Biochemist: What surface does this minibinder cover on its target, bacterial 5-carboxymethyl-2-hydroxymuconate isomerase?

The target sequence is: MPNVTIYIPMEQMPCDQRLAELSSDCTKLCTRVLAAELDNVHVIFVDVRHGRGHPVFAEVQYRLETFRTPEVMNRFMEALEDAIARCTGLTARIRCFGYGASNIHARS

The 83-residue starting binder is: GPEELLARIEREFEEALAAARAASKEEAERIVARFRQYLLDAFFGPPGHLIDLLLPDGTPGEEVYMRHVERVRSLAREVERMN

The predicted pose of the binder on its target:
């Protein structure tokens, strides 16, 4: 963690070059704003059929840390929204779900 | 200037470190969170966004910022281990 999953309508999926840029931007946000170790950052893009709501949905799972305050998370979400808009031209809904270390079971 | 700000950030970290080690776990957590916010404001805030500059010795501001981020992470782990 953090795990960044971005659901994008398949008809509006950006080209590989734009996705590589967005992946890089998301990774920088995780390391610079969330203070994540690079090796723990995962970013994936998922083709979806849009049903209702904002065209893009970004789901972030992260470990709760004392240095990940509500203000830090707000800054992260704002920057992520901007990065998605730059890449896709679409408005994203963003939800970050924090987990205490005792509630995370992880391998590799 | 940048040298004075960097020196102040260093002093603020040293004070936070000492205070956290002398506090209850709950107080230490608040101290870490407060310094983290201070660090973010100091590097990303006005007037010049220190994060985007080369410092007087030629070091990128981002590199210095990330060094402090690592120090905060280390302190947070120490606080996590407190009784």
């Amino acid at each position: 963690m953090p795990n960044v999953t971005i659901y994008i309508p398949m008809e509006q999926m950006p080209c590989d070059q734009r996705l590589a840029e967005l992946s890089s931007d998301c990774t920088k946000l995780c390391t610079r704003v969330l203070a994540a170790e690079l090796d723990n950052v995962h970013v994936i893009f998922v083709d979806v059929r849009h049903g209702r709501g904002h065209p893009v949905f970004a789901e972030v799972q992260y470990r709760l840390e004392t240095f990940r305050t509500p203000e830090v998370m707000n800054r992260f979400m704002e920057a992520l929204e901007d990065a998605i808009a730059r890449c896709t031209g679409l408005t994203a809904r963003i939800r970050c779900f924090g987990y205490g270390a005792s509630n995370i079971h992880a391998r590799s | 200037g940048p040298e004075e700000l960097l020196a102040r950030i260093e002093r603020e970290f040293e004070e936070a470190l000492a205070a956290a080690r002398a506090a209850s776990k709950e107080e230490a957590e608040r101290i870490v969170a407060r310094f983290r916010q201070y660090l973010l404001d100091a590097f990303f805030g006005p007037p010049g966004h220190l994060i985007d500059l080369l410092l007087p010795d030629g070091t990128p501001g981002e590199e210095v910022y990330m060094r402090h981020v690592e120090r905060v992470r280390s302190l947070a782990r120490e606080v996590e281990r407190m009784n």

Structural biologist: It covers a patch of helices and loops, where target Val33, Ala35, Phe67 and Val72 offer nonpolar surface among the charged Arg32, Glu37, Glu65, Glu71 and Arg75. The binder presents its second and third helices. All structures and outcomes here are computed predictions, with nothing measured in a laboratory.

Biochemist: Each candidate is compared with the best design so far, the template. What happens with binder glutamate 62 to aspartate?

Structural biologist: Glu62, in helix 3, lies against target Arg32 and forms a salt bridge with it. The modelled interface improves, and this candidate becomes the template. Asp62 keeps the bridge without the packing, so perhaps a shorter, less flexible acid pairs more economically.

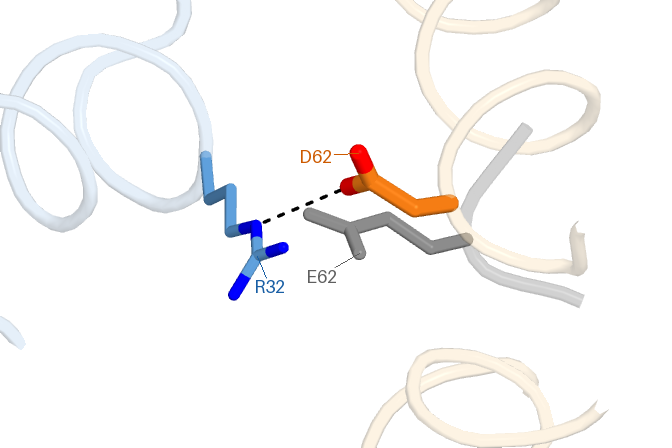
Binder glutamate 62 to aspartate beside target Arg32, with the old side chain gray, the new one orange and target residues blue. Each close-up shows one of several predicted models, with close polar atoms joined by dashes; the text counts only contacts that most of the models share.

Biochemist: And arginine 36 to glutamate, in helix 2?

Structural biologist: Arg36 hydrogen-bonds to the backbone of target Arg32 and Val33 and touches target Phe67. The replacement is predicted to weaken binding greatly, so the template stays. No reliable pose emerges, but glutamate presumably cannot donate the hydrogen bonds that backbone carbonyls accept.

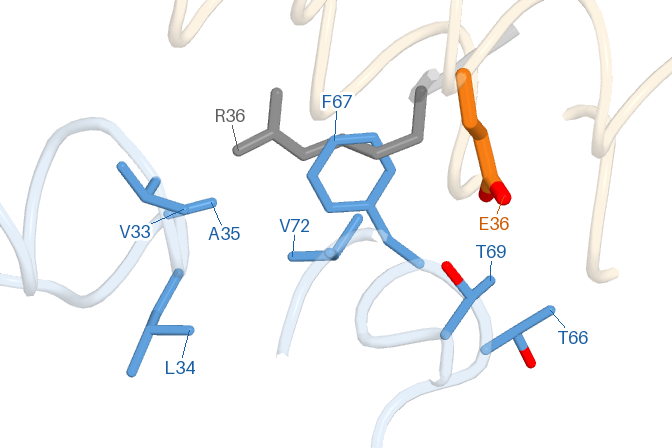
Binder arginine 36 to glutamate, with target residues including Val33, Ala35 and Phe67.

Biochemist: What about arginine 36 to tyrosine?

Structural biologist: The same backbone bonds and Phe67 contact are at stake. The modelled interface improves greatly, and Tyr36 enters the template. It keeps those interactions and adds packing against target Ala35 and Val72, while binder Val32 gains contact with target Thr66. The ring probably fills the nonpolar site while placing its hydroxyl by the backbone.

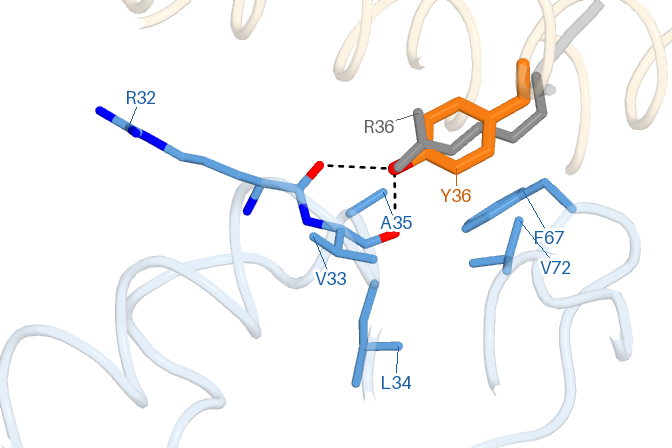
Binder arginine 36 to tyrosine among target Arg32, Val33, Leu34, Ala35, Phe67 and Val72.

Biochemist: How does histidine 68 to tyrosine fare?

Structural biologist: His68, in helix 3, has no lasting contact with the target. Predicted binding is essentially unchanged, and the template stands. Tyr68 finds no partner either. Binder Ile51 and Asp52 lose their contacts with target Arg32, apparently at little cost.

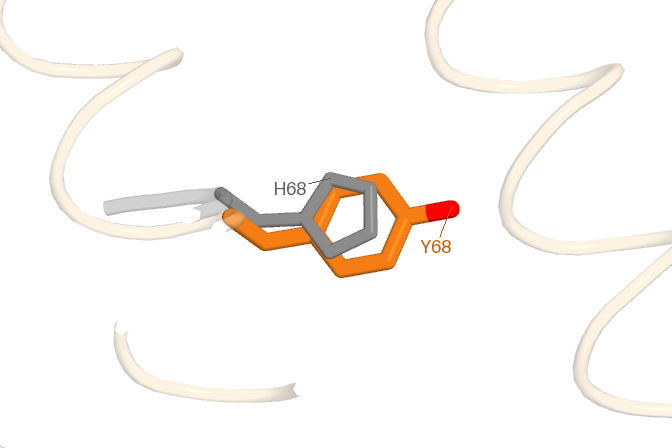
Binder histidine 68 to tyrosine, with no target residue near enough to draw.

Biochemist: What does leucine 40 to tryptophan do?

Structural biologist: Leu40, in helix 2, rests against target Val72 and Arg75. The modelled interface deteriorates, so leucine stays. Trp40 touches target Val33 and Arg75. Binder Asp41 loses its salt bridge to Arg75, binder Val32 leaves target Thr66, and binder Gln37 trades target Glu71 for a hydrogen bond to Arg75. Binder Arg77 also nears the like-charged target Arg63. The bulky ring seems to shift the surrounding fit.

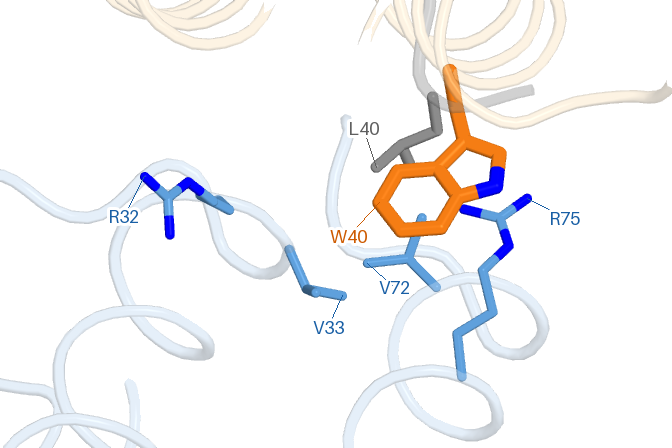
Binder leucine 40 to tryptophan, with target Arg32, Val33, Val72 and Arg75.

Biochemist: And isoleucine 51 to tyrosine, in the binder's loop?

Structural biologist: Ile51 leans on target Arg32. This candidate is predicted to weaken binding and is set aside. Tyr51 keeps the contact and adds a hydrogen bond, but binder Asp52 and Asp62 lose their salt bridges to Arg32, and binder Met66 leaves target Thr31. The new bond probably displaces more than it supplies.

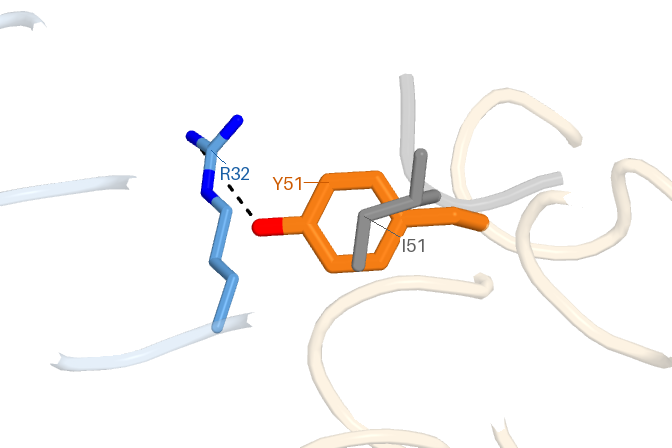
Binder isoleucine 51 to tyrosine beside target Arg32.

Biochemist: What follows from arginine 77 to leucine?

Structural biologist: Arg77, in helix 3, forms a salt bridge with target Glu65. The modelled interface holds about level, leaving the template as it is. Leu77 makes no stable contact, which suggests the bridge contributes little.

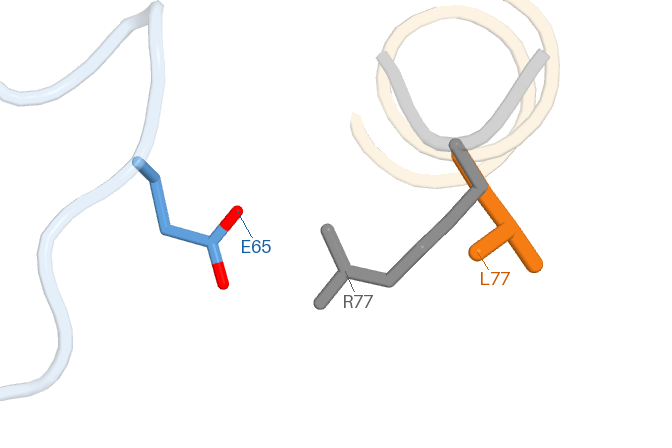
Binder arginine 77 to leucine near target Glu65.

Biochemist: And arginine 73 to glutamine, a helical turn away?

Structural biologist: Arg73 hydrogen-bonds to the backbone of target Ala35 and lies along target Glu37. The modelled interface deteriorates, and arginine is retained. Gln73 preserves the backbone bond but loses Glu37, so arginine's reach and positive charge likely matter beside that acid.

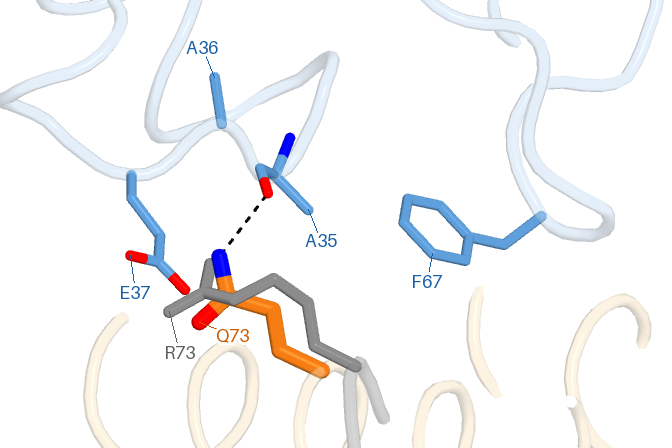
Binder arginine 73 to glutamine, with target Ala35, Ala36, Glu37 and Phe67.

Biochemist: How about binder tyrosine 65 to glutamate?

Structural biologist: From helix 3, Tyr65 rests on target Arg32 and hydrogen-bonds to its backbone. Weaker binding is predicted, so the template is kept. The glutamate still touches Arg32 but loses the backbone bond, and binder Asp52 loses its bridge. New packing, of binder Leu40 against target Val33 and binder Asp62 against Arg32, does not compensate. A donor seems more useful here than another negative charge.

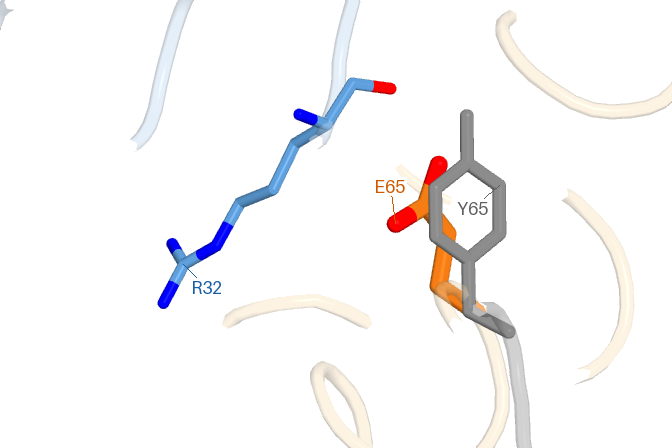
Binder tyrosine 65 to glutamate beside target Arg32.

Biochemist: What comes of tyrosine 36 to lysine?

Structural biologist: Tyr36 bonds to the target backbone at Arg32 and Val33 and contacts target Ala35, Phe67 and Val72. The modelled interface deteriorates sharply, and tyrosine stays. Lys36 retains the bonds and Phe67 but loses Ala35 and Val72, while binder Gln37 and Asp52 also lose contacts. Hydrogen bonding apparently needs the ring's packing alongside it.

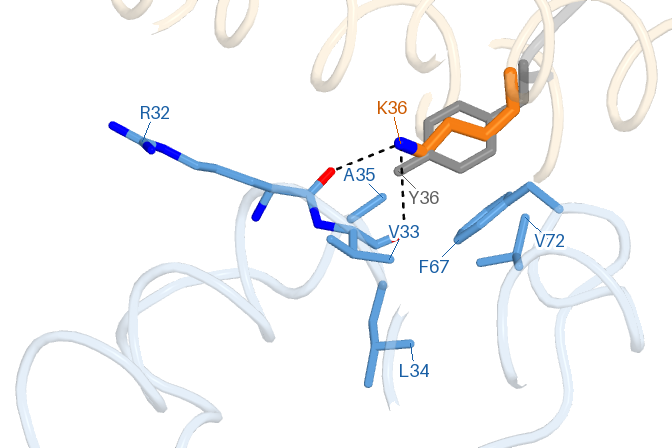
Binder tyrosine 36 to lysine, with target residues including Arg32, Val33, Ala35 and Phe67.

Biochemist: And binder glutamine 37 to glutamate?

Structural biologist: Gln37, in helix 2, touches target Glu71. Predicted binding hardly changes, and the replacement is not adopted. The glutamate hydrogen-bonds to target Thr69 but sits near the negative Glu71, and binder Asp52 loses its bridge. Gains and losses may cancel.

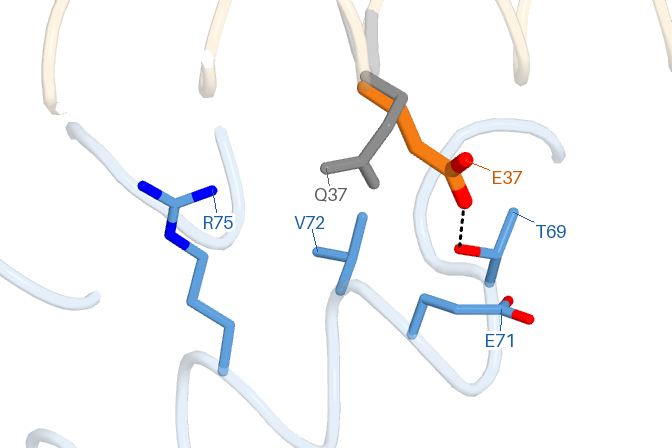
Binder glutamine 37 to glutamate, with target Thr69, Glu71, Val72 and Arg75.

Biochemist: What about proline 46 to glutamate?

Structural biologist: Pro46 sits in a binder loop without a regular target partner. The modelled interface is much the same, so proline remains. Glu46 does not engage the target either, probably because it is too distant.

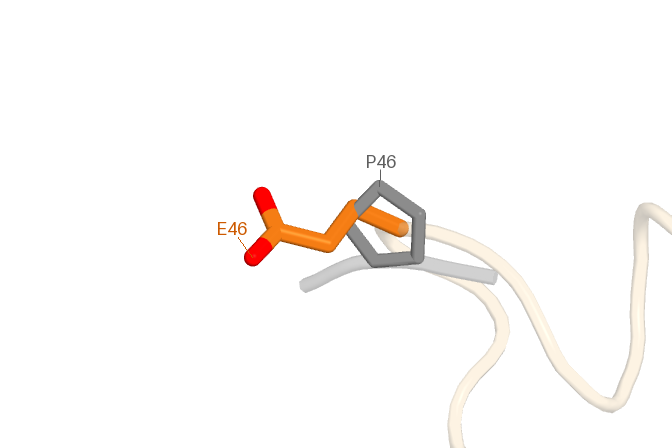
Binder proline 46 to glutamate, with no target residue close enough to show.

Biochemist: How does aspartate 52 to glycine turn out?

Structural biologist: Asp52 makes a salt bridge from the loop to target Arg32. The predicted effect is neutral, and the template stands. Gly52 has no persistent contact, and binder Ile51 also leaves Arg32. These loop contacts look dispensable, perhaps because binder Asp62 already pairs with that arginine.

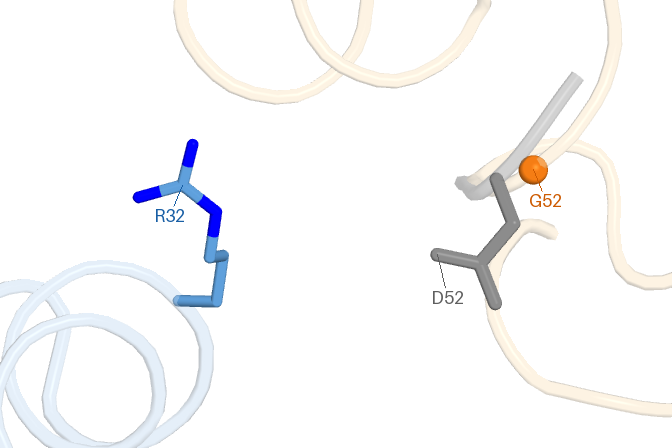
Binder aspartate 52 to glycine near target Arg32.

Biochemist: What happens with arginine 73 to aspartate?

Structural biologist: Arg73 engages the target's Ala35 backbone and Glu37. This replacement is predicted to weaken binding severely and is discarded. The pose is too uncertain to assign contacts. A short acid plausibly cannot make the backbone bond and repels Glu37 as well.

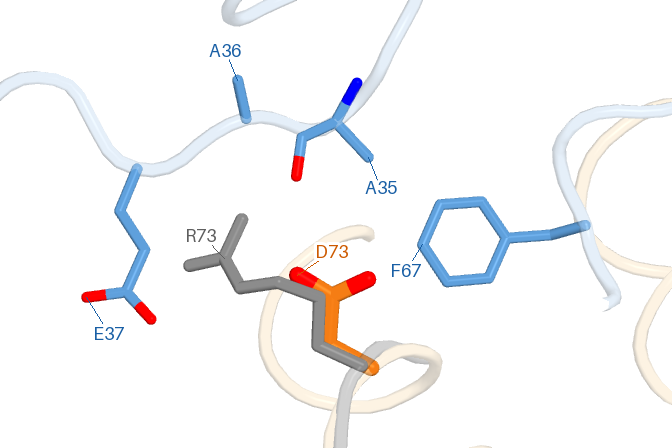
Binder arginine 73 to aspartate, laid onto the template's pose, with target Ala35, Ala36, Glu37 and Phe67.

Biochemist: And tyrosine 36 to tryptophan?

Structural biologist: Tyr36 combines its two backbone bonds with packing against target Ala35, Phe67 and Val72. The modelled interface deteriorates greatly, so the template keeps tyrosine. Trp36 touches target Arg32, Val33, Ala35 and Phe67, but loses Val72 and bonds only to Val33. Binder Val32, Asp52 and Met66 each lose a contact too. The site seems to need tyrosine's particular shape and donor placement.

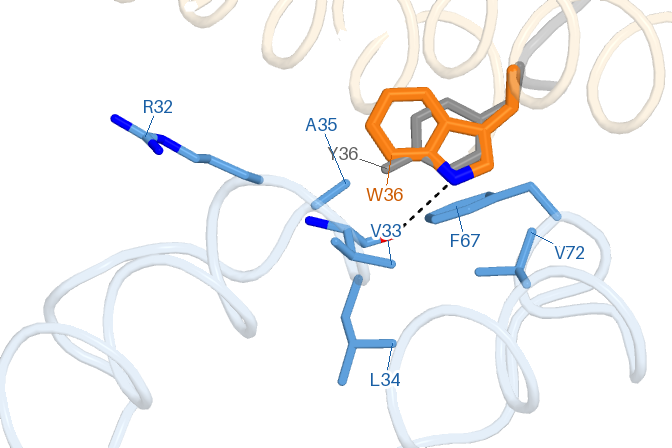
Binder tyrosine 36 to tryptophan among target Arg32, Val33, Leu34, Ala35, Phe67 and Val72.

Biochemist: What does arginine 77 to lysine do?

Structural biologist: Arg77 pairs with target Glu65 in the template. Predicted binding stays about level, and arginine remains. Lys77 gives up that bridge and only grazes target Glu37, again suggesting a tolerant position.

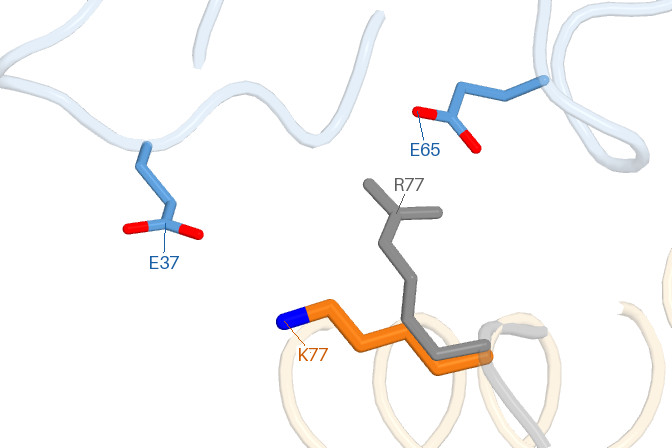
Binder arginine 77 to lysine, with target Glu37 and Glu65.

Biochemist: How about arginine 73 to tyrosine?

Structural biologist: Arg73 supplies the bond to target Ala35 and the contact with target Glu37. The modelled interface deteriorates, and the candidate is dropped. Tyr73 exchanges both for packing against target Phe67, while binder Val72 loses Phe67 and binder Gln37 loses target Glu71. An aromatic contact apparently cannot replace arginine's polar interactions.

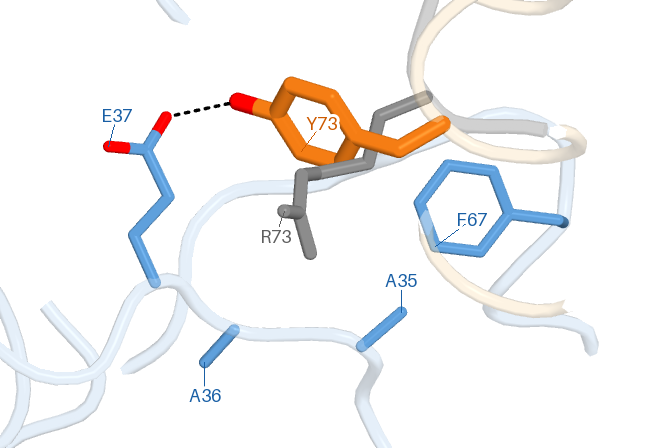
Binder arginine 73 to tyrosine, with target Ala35, Ala36, Glu37 and Phe67.

Biochemist: And isoleucine 51 to alanine?

Structural biologist: Ile51 touches target Arg32 from the loop. No appreciable change in binding is predicted, so the template stays. Ala51 loses the contact. Set beside the tyrosine candidate, this suggests that removing bulk here is tolerated better than adding it.

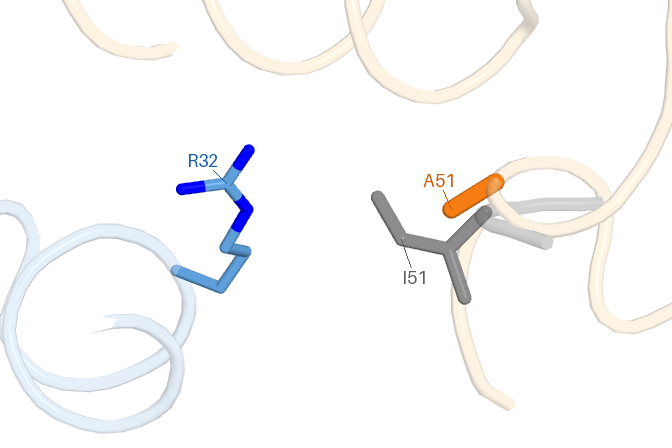
Binder isoleucine 51 to alanine near target Arg32.

Biochemist: What about binder tyrosine 65 to histidine?

Structural biologist: Tyr65 lies against target Arg32 and bonds to its backbone. The replacement is predicted to strengthen binding and joins the template. His65 keeps both interactions. Binder Tyr36 and Leu40 gain packing against target Val33, while binder Val32 leaves target Thr66 and binder Ile51 and Asp52 leave Arg32. The smaller ring may let helix 2 settle against Val33 while still supplying a donor.

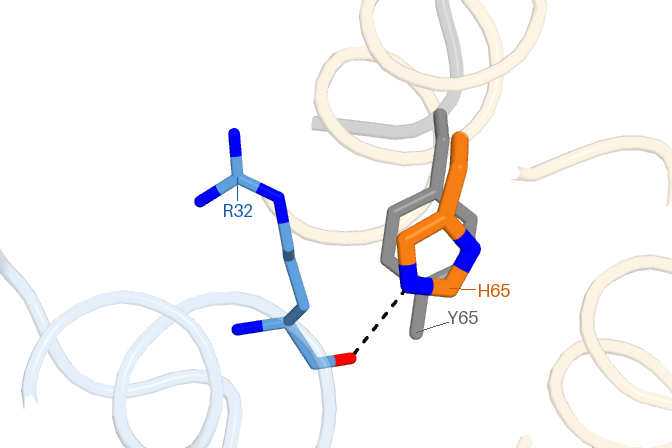
Binder tyrosine 65 to histidine beside target Arg32.

Biochemist: Which design is best overall?

Structural biologist: The one carrying glutamate 62 to aspartate, arginine 36 to tyrosine and tyrosine 65 to histidine. Its modelled interface is greatly improved over the start and is predicted with confidence.

Its sequence is: GPEELLARIEREFEEALAAARAASKEEAERIVARFYQYLLDAFFGPPGHLIDLLLPDGTPGDEVHMRHVERVRSLAREVERMN

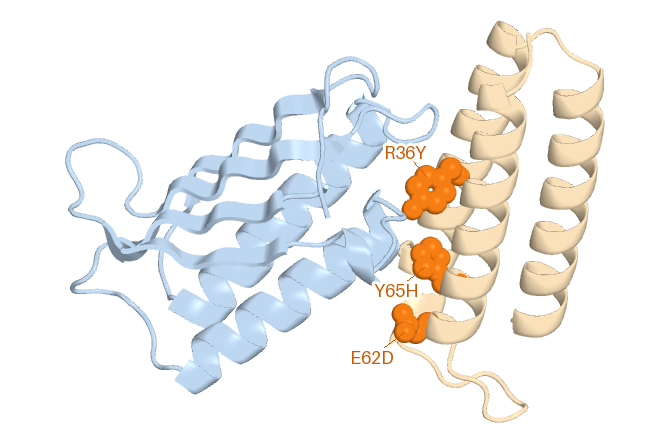
The whole final complex, with the target pale blue, the binder pale orange and the side chains that differ from the start as orange spheres.

Biochemist: So what does this target want from a binder?

Structural biologist: The predictions favor side chains that hydrogen-bond to the target backbone at Arg32, Val33 and Ala35 while fitting the surface around it. On the binder, that means tyrosine at 36, reaching target Phe67 and Val72; a compact ring with a donor, histidine, at 65; and arginine at 73, alongside target Glu37. They also favor aspartate at 62 to pair with target Arg32, and leucine over tryptophan at 40, beside the salt bridge from binder Asp41 to target Arg75.

Binder positions 37, 46, 52, 68 and 77 tolerate the replacements tried, so a modelled salt bridge is not always an important one. The predictions disfavor acids at 36, 65 and 73, lysine or tryptophan at 36, glutamine or tyrosine at 73, and large aromatic rings at 40 and 51, where new contacts come at the expense of existing ones.